The target was a DUF3717 domain-containing protein from Pseudomonadota, and the sequence used may represent just one domain of it.

Target sequence: MRVFNIAEIEFAINYWRTRIVPDDGALMCAPALSLLQLYGHMIFDRIEAVPESELDAEQGVALSVALYQHELPL

The starting binder was a 77-residue minibinder: SLKKYLEEIIEFLEKLPKSDADLHALEFLVDVFEEVLRNVRKFMRRKKVSEKERRNFARAVELVRELRKKIEERASN

Predicted structure:
């Protein structure tokens, strides 16, 4: 089972907010907002890592894409 | 809606454990919310917004400023 630490969540938020321009009228792109909600929860409850099984589908995909792209040569 | 976004931002920033949370995490959040508020300001310049929305925006800006000041105080101690 994959476990994501808070630094990986932070990296993924930065990945999305620097690469995706928000839709007109949106304050931040949807993947970044979804992960920011998770990040906030971790800060409030002092959680350092979350297992993949506790993520909703949107959060899981957002994390996997950001972290997979970082690890690729291209 | 802008009203909902501003209310959610204010609630989050007011509840944040500024004295206890990791300093790096607080600094990251300040950077994120400064970007968000810049986007809100651009939106408000193009749209007619209510007085309540303007007051809420000013409150959100104040909260981010207070958070950065708190970070600086903790970093110097």
């Amino acid at each position: 089972m994959r476990v994501f630490n808070i630094a990986e969540i932070e990296f993924a938020i930065n990945y999305w907010r620097t690469r995706i321009v928000p839709d007109d009228g949106a304050l931040m792109c949807a993947p970044a907002l979804s992960l920011l909600q998770l990040y906030g929860h971790m800060i409030f409850d002092r959680i350092e890592a979350v297992p993949e099984s506790e993520l909703d589908a949107e959060q899981g995909v957002a994390l996997s894409v950001a972290l997979y792209q970082h690890e690729l040569p291209l | 809606s802008l009203k909902k976004y501003l209310e959610e931002i204010i609630e989050f920033l007011e509840k944040l454990p500024k004295s206890d949370a990791d300093l790096h995490a607080l600094e990251f959040l300040v950077d994120v919310f400064e970007e968000v508020l810049r986007n809100v300001r651009k939106f408000m310049r193009r749209k007619k917004v209510s007085e309540k929305e303007r007051r809420n925006f000013a409150r959100a800006v104040e909260l981010v400023r207070e958070l950065r000041k708190k970070i600086e105080e903790r970093a110097s101690n």

The site combined helices and loops. The target's helices offered a hydrophobic surface of I13, L33, L36, Y39, G40, I43 and F44, alongside polar E10, N14 and R17. A loop from V21 to M28 added acidic D23 and D24 and nonpolar L27 and M28. The binder met this site with helix 1, the following loop and helix 2. All structures and binding effects described here came from model predictions, so experiments might tell a different story.

## Trial 1: K15→R/K47→Q

K15→R in helix 1, with K47→Q in a loop, scored above the starting binder and became the working design. Arginine lay against target F44, as lysine had, while position 47 made no lasting target contact in either form. The flat guanidinium group may have suited the aromatic ring, but neither mutation was tested alone.

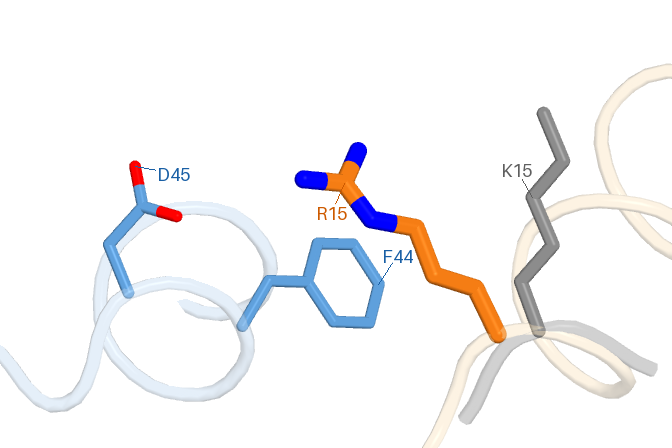
K15→R near target F44 and D45, with the old side chain gray, the new one orange and target residues blue. Each close-up shows one of several predicted models, with close polar atoms joined by dashes; the text follows the consensus of the predictions, so the two can differ.

## Trial 2: D31→Q/N39→M

Predicted affinity decreased with D31→Q/N39→M, both in helix 2, and the pair was dropped. Q31 lost the aspartate's faint contact with target R17. N39 had brushed target P22, A26 and L27, whereas methionine brushed only L27. Removing either a negative charge near arginine or an amide near the loop backbone could have been responsible.

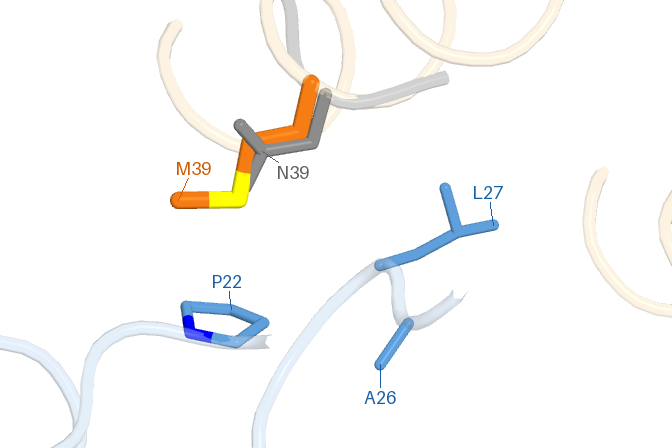
N39→M beside target P22, A26 and L27.

## Trial 3: L16→F

The loop mutation L16→F was predicted to be strongly deleterious and was discarded. Both side chains rested on target F44, but binder F12 lost that residue and binder P17 lost target I43. New contacts elsewhere with target F44 and M28 did not compensate. The larger ring may have disturbed its neighbors' packing.

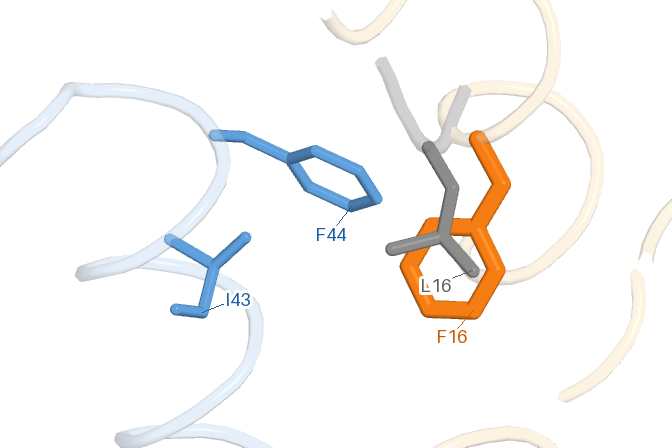
L16→F with target I43 and F44.

## Trial 4: Y5→G

Y5→G in helix 1 increased predicted affinity and was carried forward. Tyrosine had covered target L27 and L33, while glycine only grazed L27. However, binder I9 now reached target L27 and binder V36 reached M28, although some packing with target E10, I43 and F44 was lost. Glycine usually destabilizes a helix, but removing the bulky ring may have let the target loop settle against other side chains.

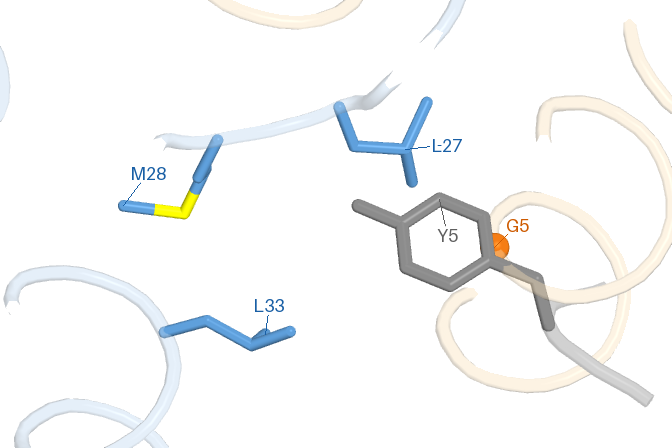
Y5→G near target L27, M28 and L33.

## Trial 5: L16→F

Repeated with G5 in place, L16→F scored far below the working design and was not kept. Leucine had only skimmed target I43 and F44, and phenylalanine engaged both more fully. These contacts did not explain the loss, though a rigid ring might have strained the binder's loop.

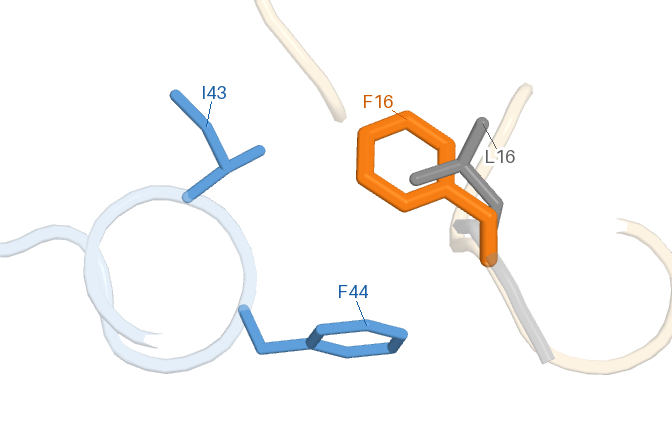
L16→F beside target I43 and F44.

## Trial 6: V32→Q

V32→Q in helix 2 was predicted to be deleterious, so valine stayed. Valine had nestled against target R17 and M28. Glutamine kept R17 and formed hydrogen bonds to it and to target N14, but gave up M28. The new bonds probably did not repay the lost nonpolar contact and the cost of stripping water from an amide.

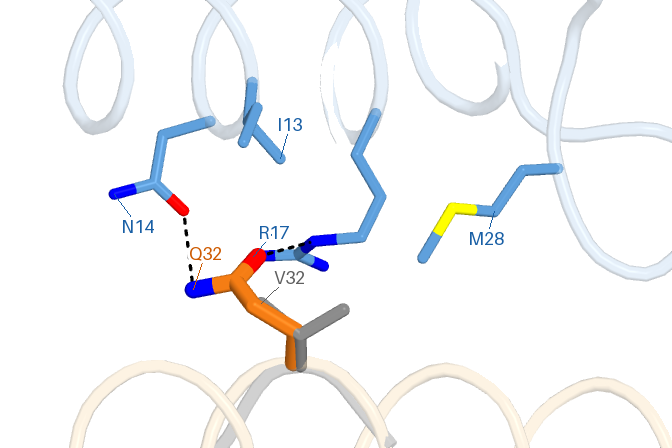
V32→Q among target I13, N14, R17 and M28.

## Trial 7: L6→I

The helix 1 mutation L6→I was predicted to be neutral and was not adopted. Both isomers made only glancing contact with target L27, so moving the side chain's branch point apparently mattered little at this peripheral position.

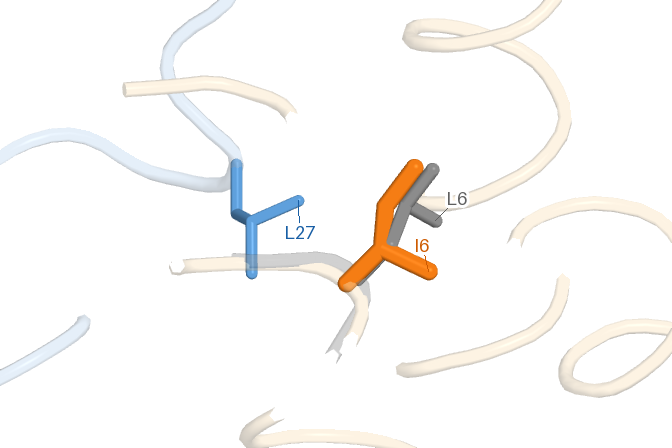
L6→I next to target L27.

## Trial 8: V32→A

With V32→A, predicted affinity decreased sharply, and valine was again retained. Alanine met target L36 in place of R17 and M28. Binder I9 also lost target L27 and binder F43 lost D24, although binder D31 and E35 gained contacts with target R17. Together with the glutamine result, this suggested that position 32 needed both nonpolar character and enough bulk to fill its space.

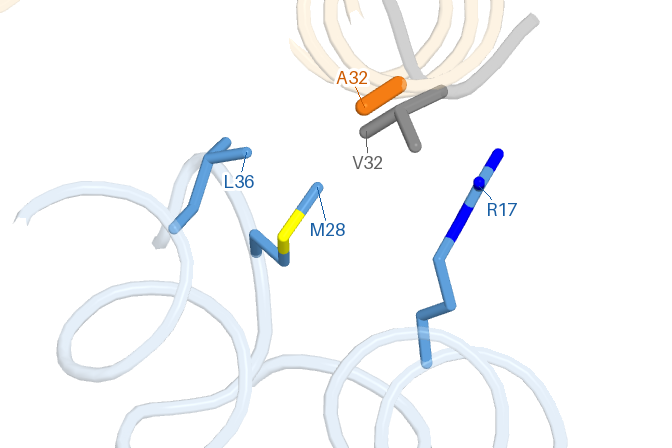
V32→A with target R17, M28 and L36.

## Trial 9: P17→I/F43→N

P17→I in the loop, combined with F43→N in helix 2, scored level with the working design, which stayed unchanged. Isoleucine lost proline's contact with target F44, while binder L16 gained one. Asparagine replaced the ring's packing against target D24 and G25 with light touches on G25 and A26. Neither original side chain seemed essential, though opposing effects could have cancelled.

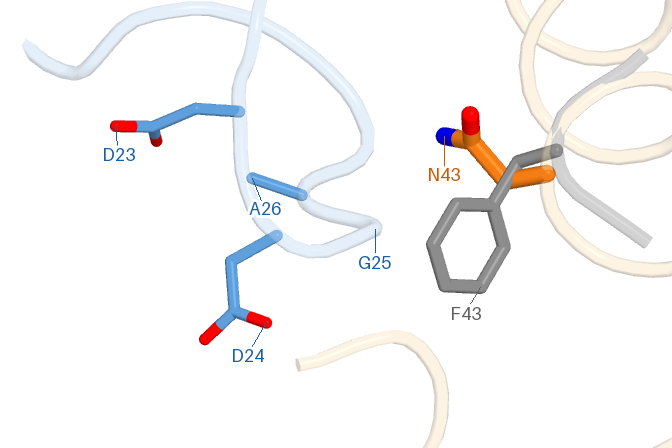
F43→N along target D23, D24, G25 and A26.

## Trial 10: F12→W/R46→S

The pair F12→W/R46→S, in helices 1 and 2 respectively, decreased predicted affinity and was set aside. Tryptophan kept target G40 but traded F44 for L36, which binder F33 no longer reached. Serine lost binder R46's marginal contact with target D23. The indole may have been too large for this spot, but the lost positive charge could also have contributed.

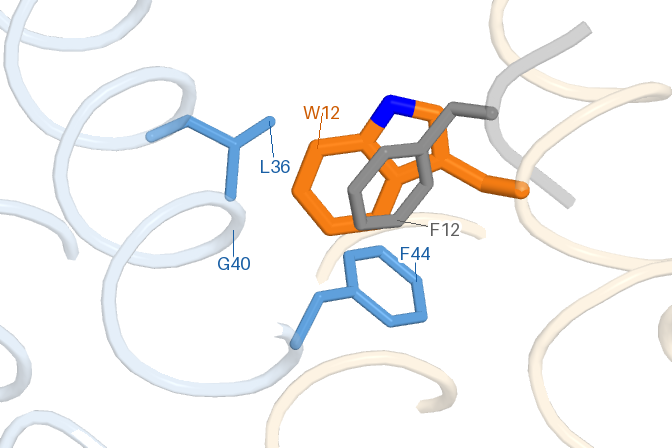
F12→W near target L36, G40 and F44.

## Trial 11: L6→I/A25→Y

L6→I/A25→Y scored below the working design and was rejected. In helix 2, A25 had sat against target I43, and tyrosine extended to target I6 as well. Binder position 6 still only grazed target L27. Because L6→I alone had been neutral, tyrosine was the likelier cause, perhaps by crowding a close approach between helices.

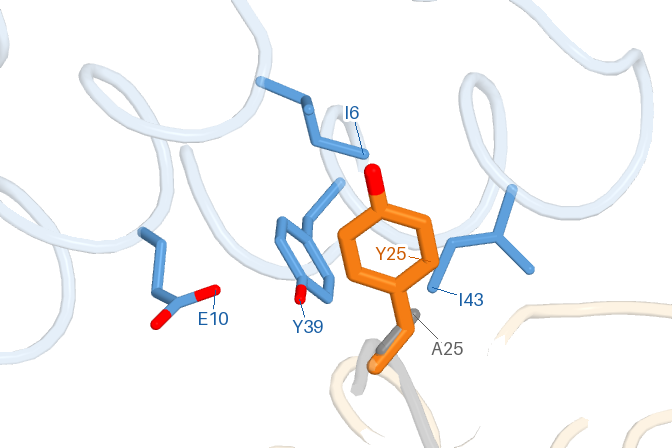
A25→Y among target I6, E10, Y39 and I43.

## Trial 12: L6→I/A25→L

L6→I/A25→L was also predicted to be deleterious, leaving the working design as it was. Like tyrosine, leucine reached target I6 and I43, and this time binder H24 lost its hydrogen bond to target E10. An aromatic and an aliphatic replacement had now both fared poorly, which pointed to size as the problem at position 25.

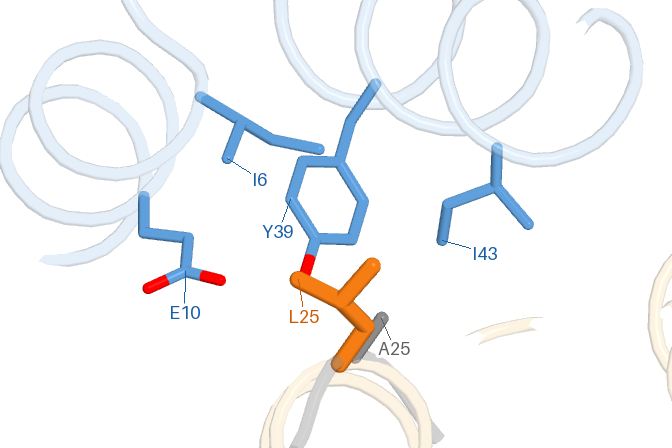
A25→L among target I6, E10, Y39 and I43.

## Trial 13: L2→Q/F43→Y

Predicted affinity was essentially unchanged by L2→Q/F43→Y, and neither mutation was kept. Near the start of helix 1, glutamine lay along target G25, A26 and L27, a stretch that leucine had hardly reached. Tyrosine preserved phenylalanine's contacts with target D24 and G25. Closer contact at this edge brought no evident net benefit.

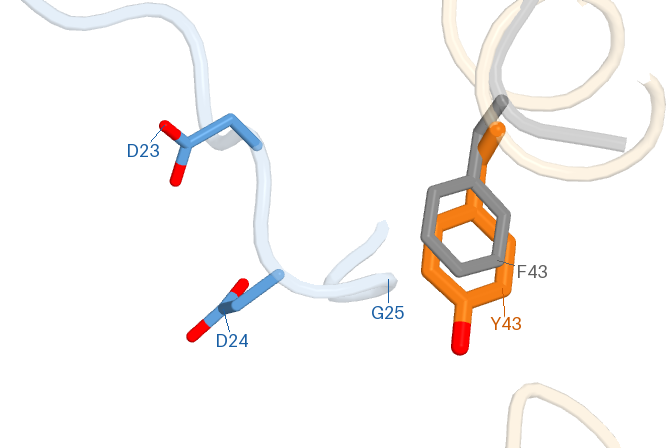
F43→Y beside target D23, D24 and G25.

## Trial 14: F12→L

On its own, F12→L in helix 1 decreased predicted affinity, so phenylalanine remained. Leucine held on to target F44 but no longer reached G40, and a new contact between binder V40 and target L27 did not make up the difference. A glycine leaves a shallow hollow on a helix surface, which the phenyl ring probably covered better.

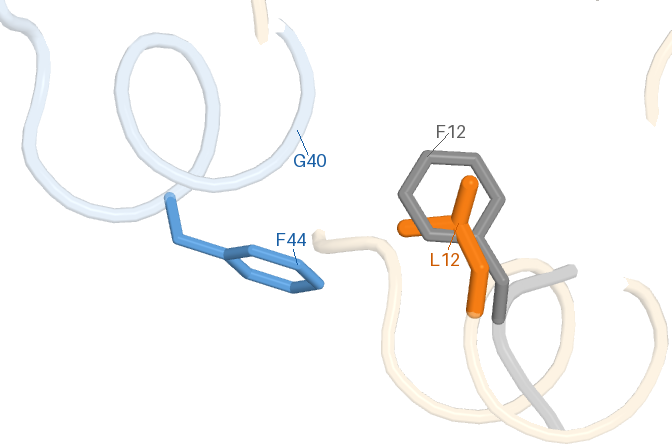
F12→L with target G40 and F44.

## Trial 15: E35→Q/V36→M

The adjacent helix 2 mutations E35→Q/V36→M were predicted to be beneficial, and both entered the working design. E35 had formed a salt bridge with target R17. Glutamine instead hydrogen-bonded to that residue's side chain and backbone, while lying against R17 and M28. Unlike a carboxylate, an amide can donate as well as accept hydrogen bonds, which may have suited this spot.

Methionine kept valine's partners, target L27 and M28, with a longer, more flexible chain. Binder N39 gained a hydrogen bond to the target L27 backbone, and binder V32 took over from F33 against target L36. The benefit could not be assigned to either mutation separately.

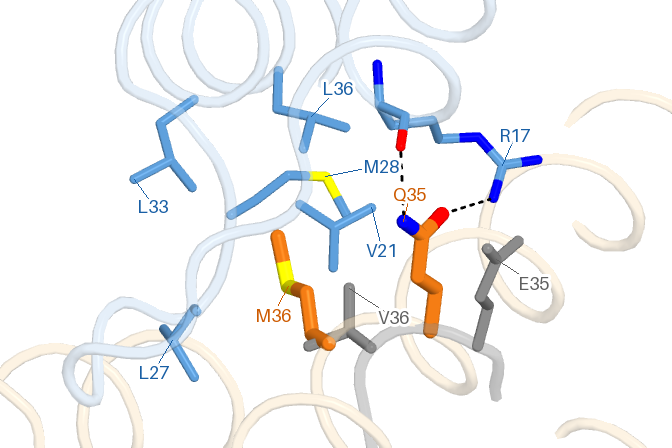
E35→Q/V36→M near target R17, V21, L27, M28, L33 and L36.

## Trial 16: P17→W/Q35→W

P17→W/Q35→W scored about the same as the working design and was not carried forward. In the loop, W17 lost target F44, but binder L16 and S19 picked it up, and binder D20 formed a salt bridge with target R46. W35 gave up glutamine's hydrogen bonds and spread across target R17, V21 and M28, while binder N39 lost its bond to L27. The new contacts may have offset those lost.

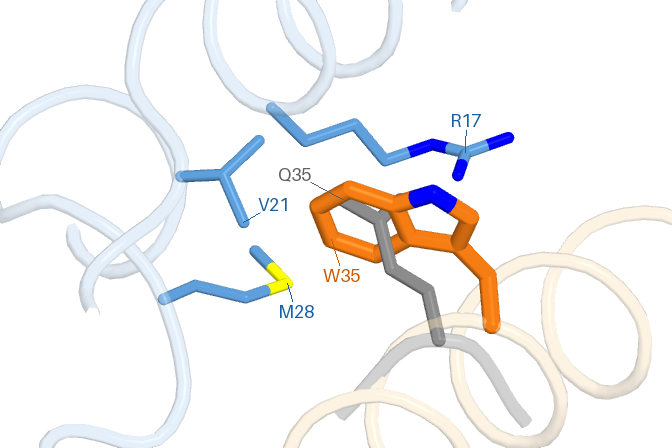
Q35→W with target R17, V21 and M28.

## Trial 17: K4→E/V40→A

K4→E in helix 1 and V40→A in helix 2 were together predicted to be neutral and were left out. Position 4 had no persistent target partner with either charge. Alanine loosened valine's contact with target L27, while the backbones of binder L2 and target G25 gained a hydrogen bond, possibly in compensation.

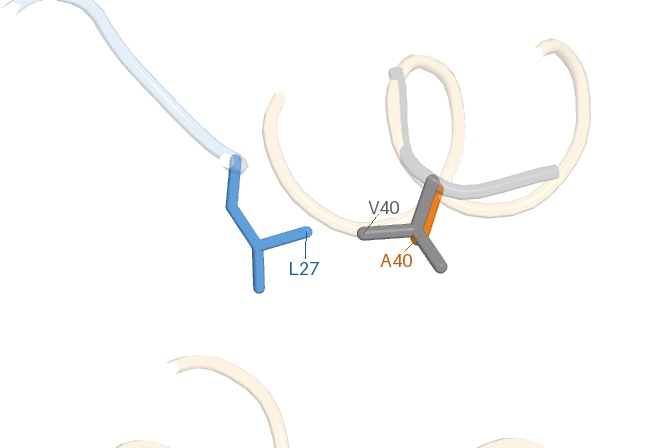
V40→A next to target L27.

## Trial 18: L29→V/M36→W

Predicted affinity decreased greatly with L29→V/M36→W in helix 2, and the working design stood. Valine still met target Y39, as leucine had. Tryptophan kept target L27 and M28 and hydrogen-bonded to the A26 backbone, but binder I9 lost L27 and binder Q35 lost its hydrogen bonds to target R17. The indole may have wedged neighboring contacts apart, although shortening L29 could also have been costly.

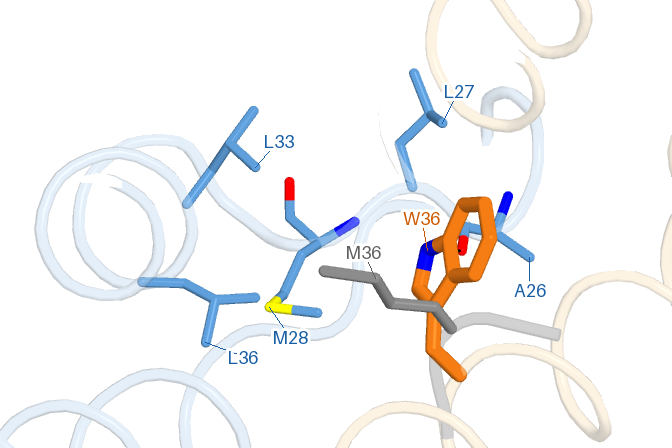
M36→W among target A26, L27, M28, L33 and L36.

## The resulting design

The best design overall carried K15→R/K47→Q, Y5→G and E35→Q/V36→M. It scored far above the starting binder, and its interface was predicted with confidence.

Final sequence: SLKKGLEEIIEFLERLPKSDADLHALEFLVDVFEQMLRNVRKFMRRQKVSEKERRNFARAVELVRELRKKIEERASN

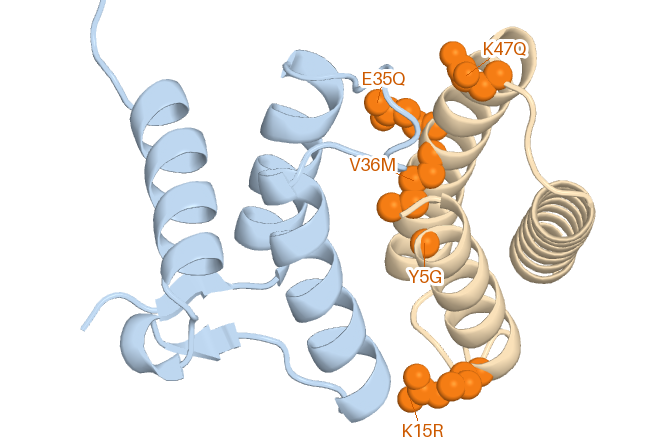
The whole final complex, with the target pale blue, the binder pale orange and side chains that differ from the start as orange spheres.

Against this target, the predictions favored a closely fitted nonpolar face on helix 2. That meant a small A25 against target I43, an aromatic F28 (never varied) over E10, I13 and Y39, an aliphatic L29 on Y39, and a medium-sized V32 among R17, M28 and L36. On helix 1, they preferred phenylalanine at position 12, spanning target G40 and F44, with binder R15 also on F44.

Around target L27 and M28, the favored arrangement had glycine in place of tyrosine at binder position 5, leaving the packing to binder I9, M36 and V40. Binder Q35, favored jointly with M36, supplied hydrogen bonds to target R17, while binder H24 and N39 bonded to target E10 and the L27 backbone respectively. Binder positions 2, 4, 6, 17, 40 and 43 appeared tolerant in the combinations tried.

The predictions argued against phenylalanine at binder position 16, larger residues at 25, alanine or glutamine at 32, leucine at 12, and tryptophan at 36 paired with valine at 29. Several of these added contacts or hydrogen bonds yet lowered predicted affinity, suggesting that the site favored side chains that fit the available space and left their neighbors' contacts intact.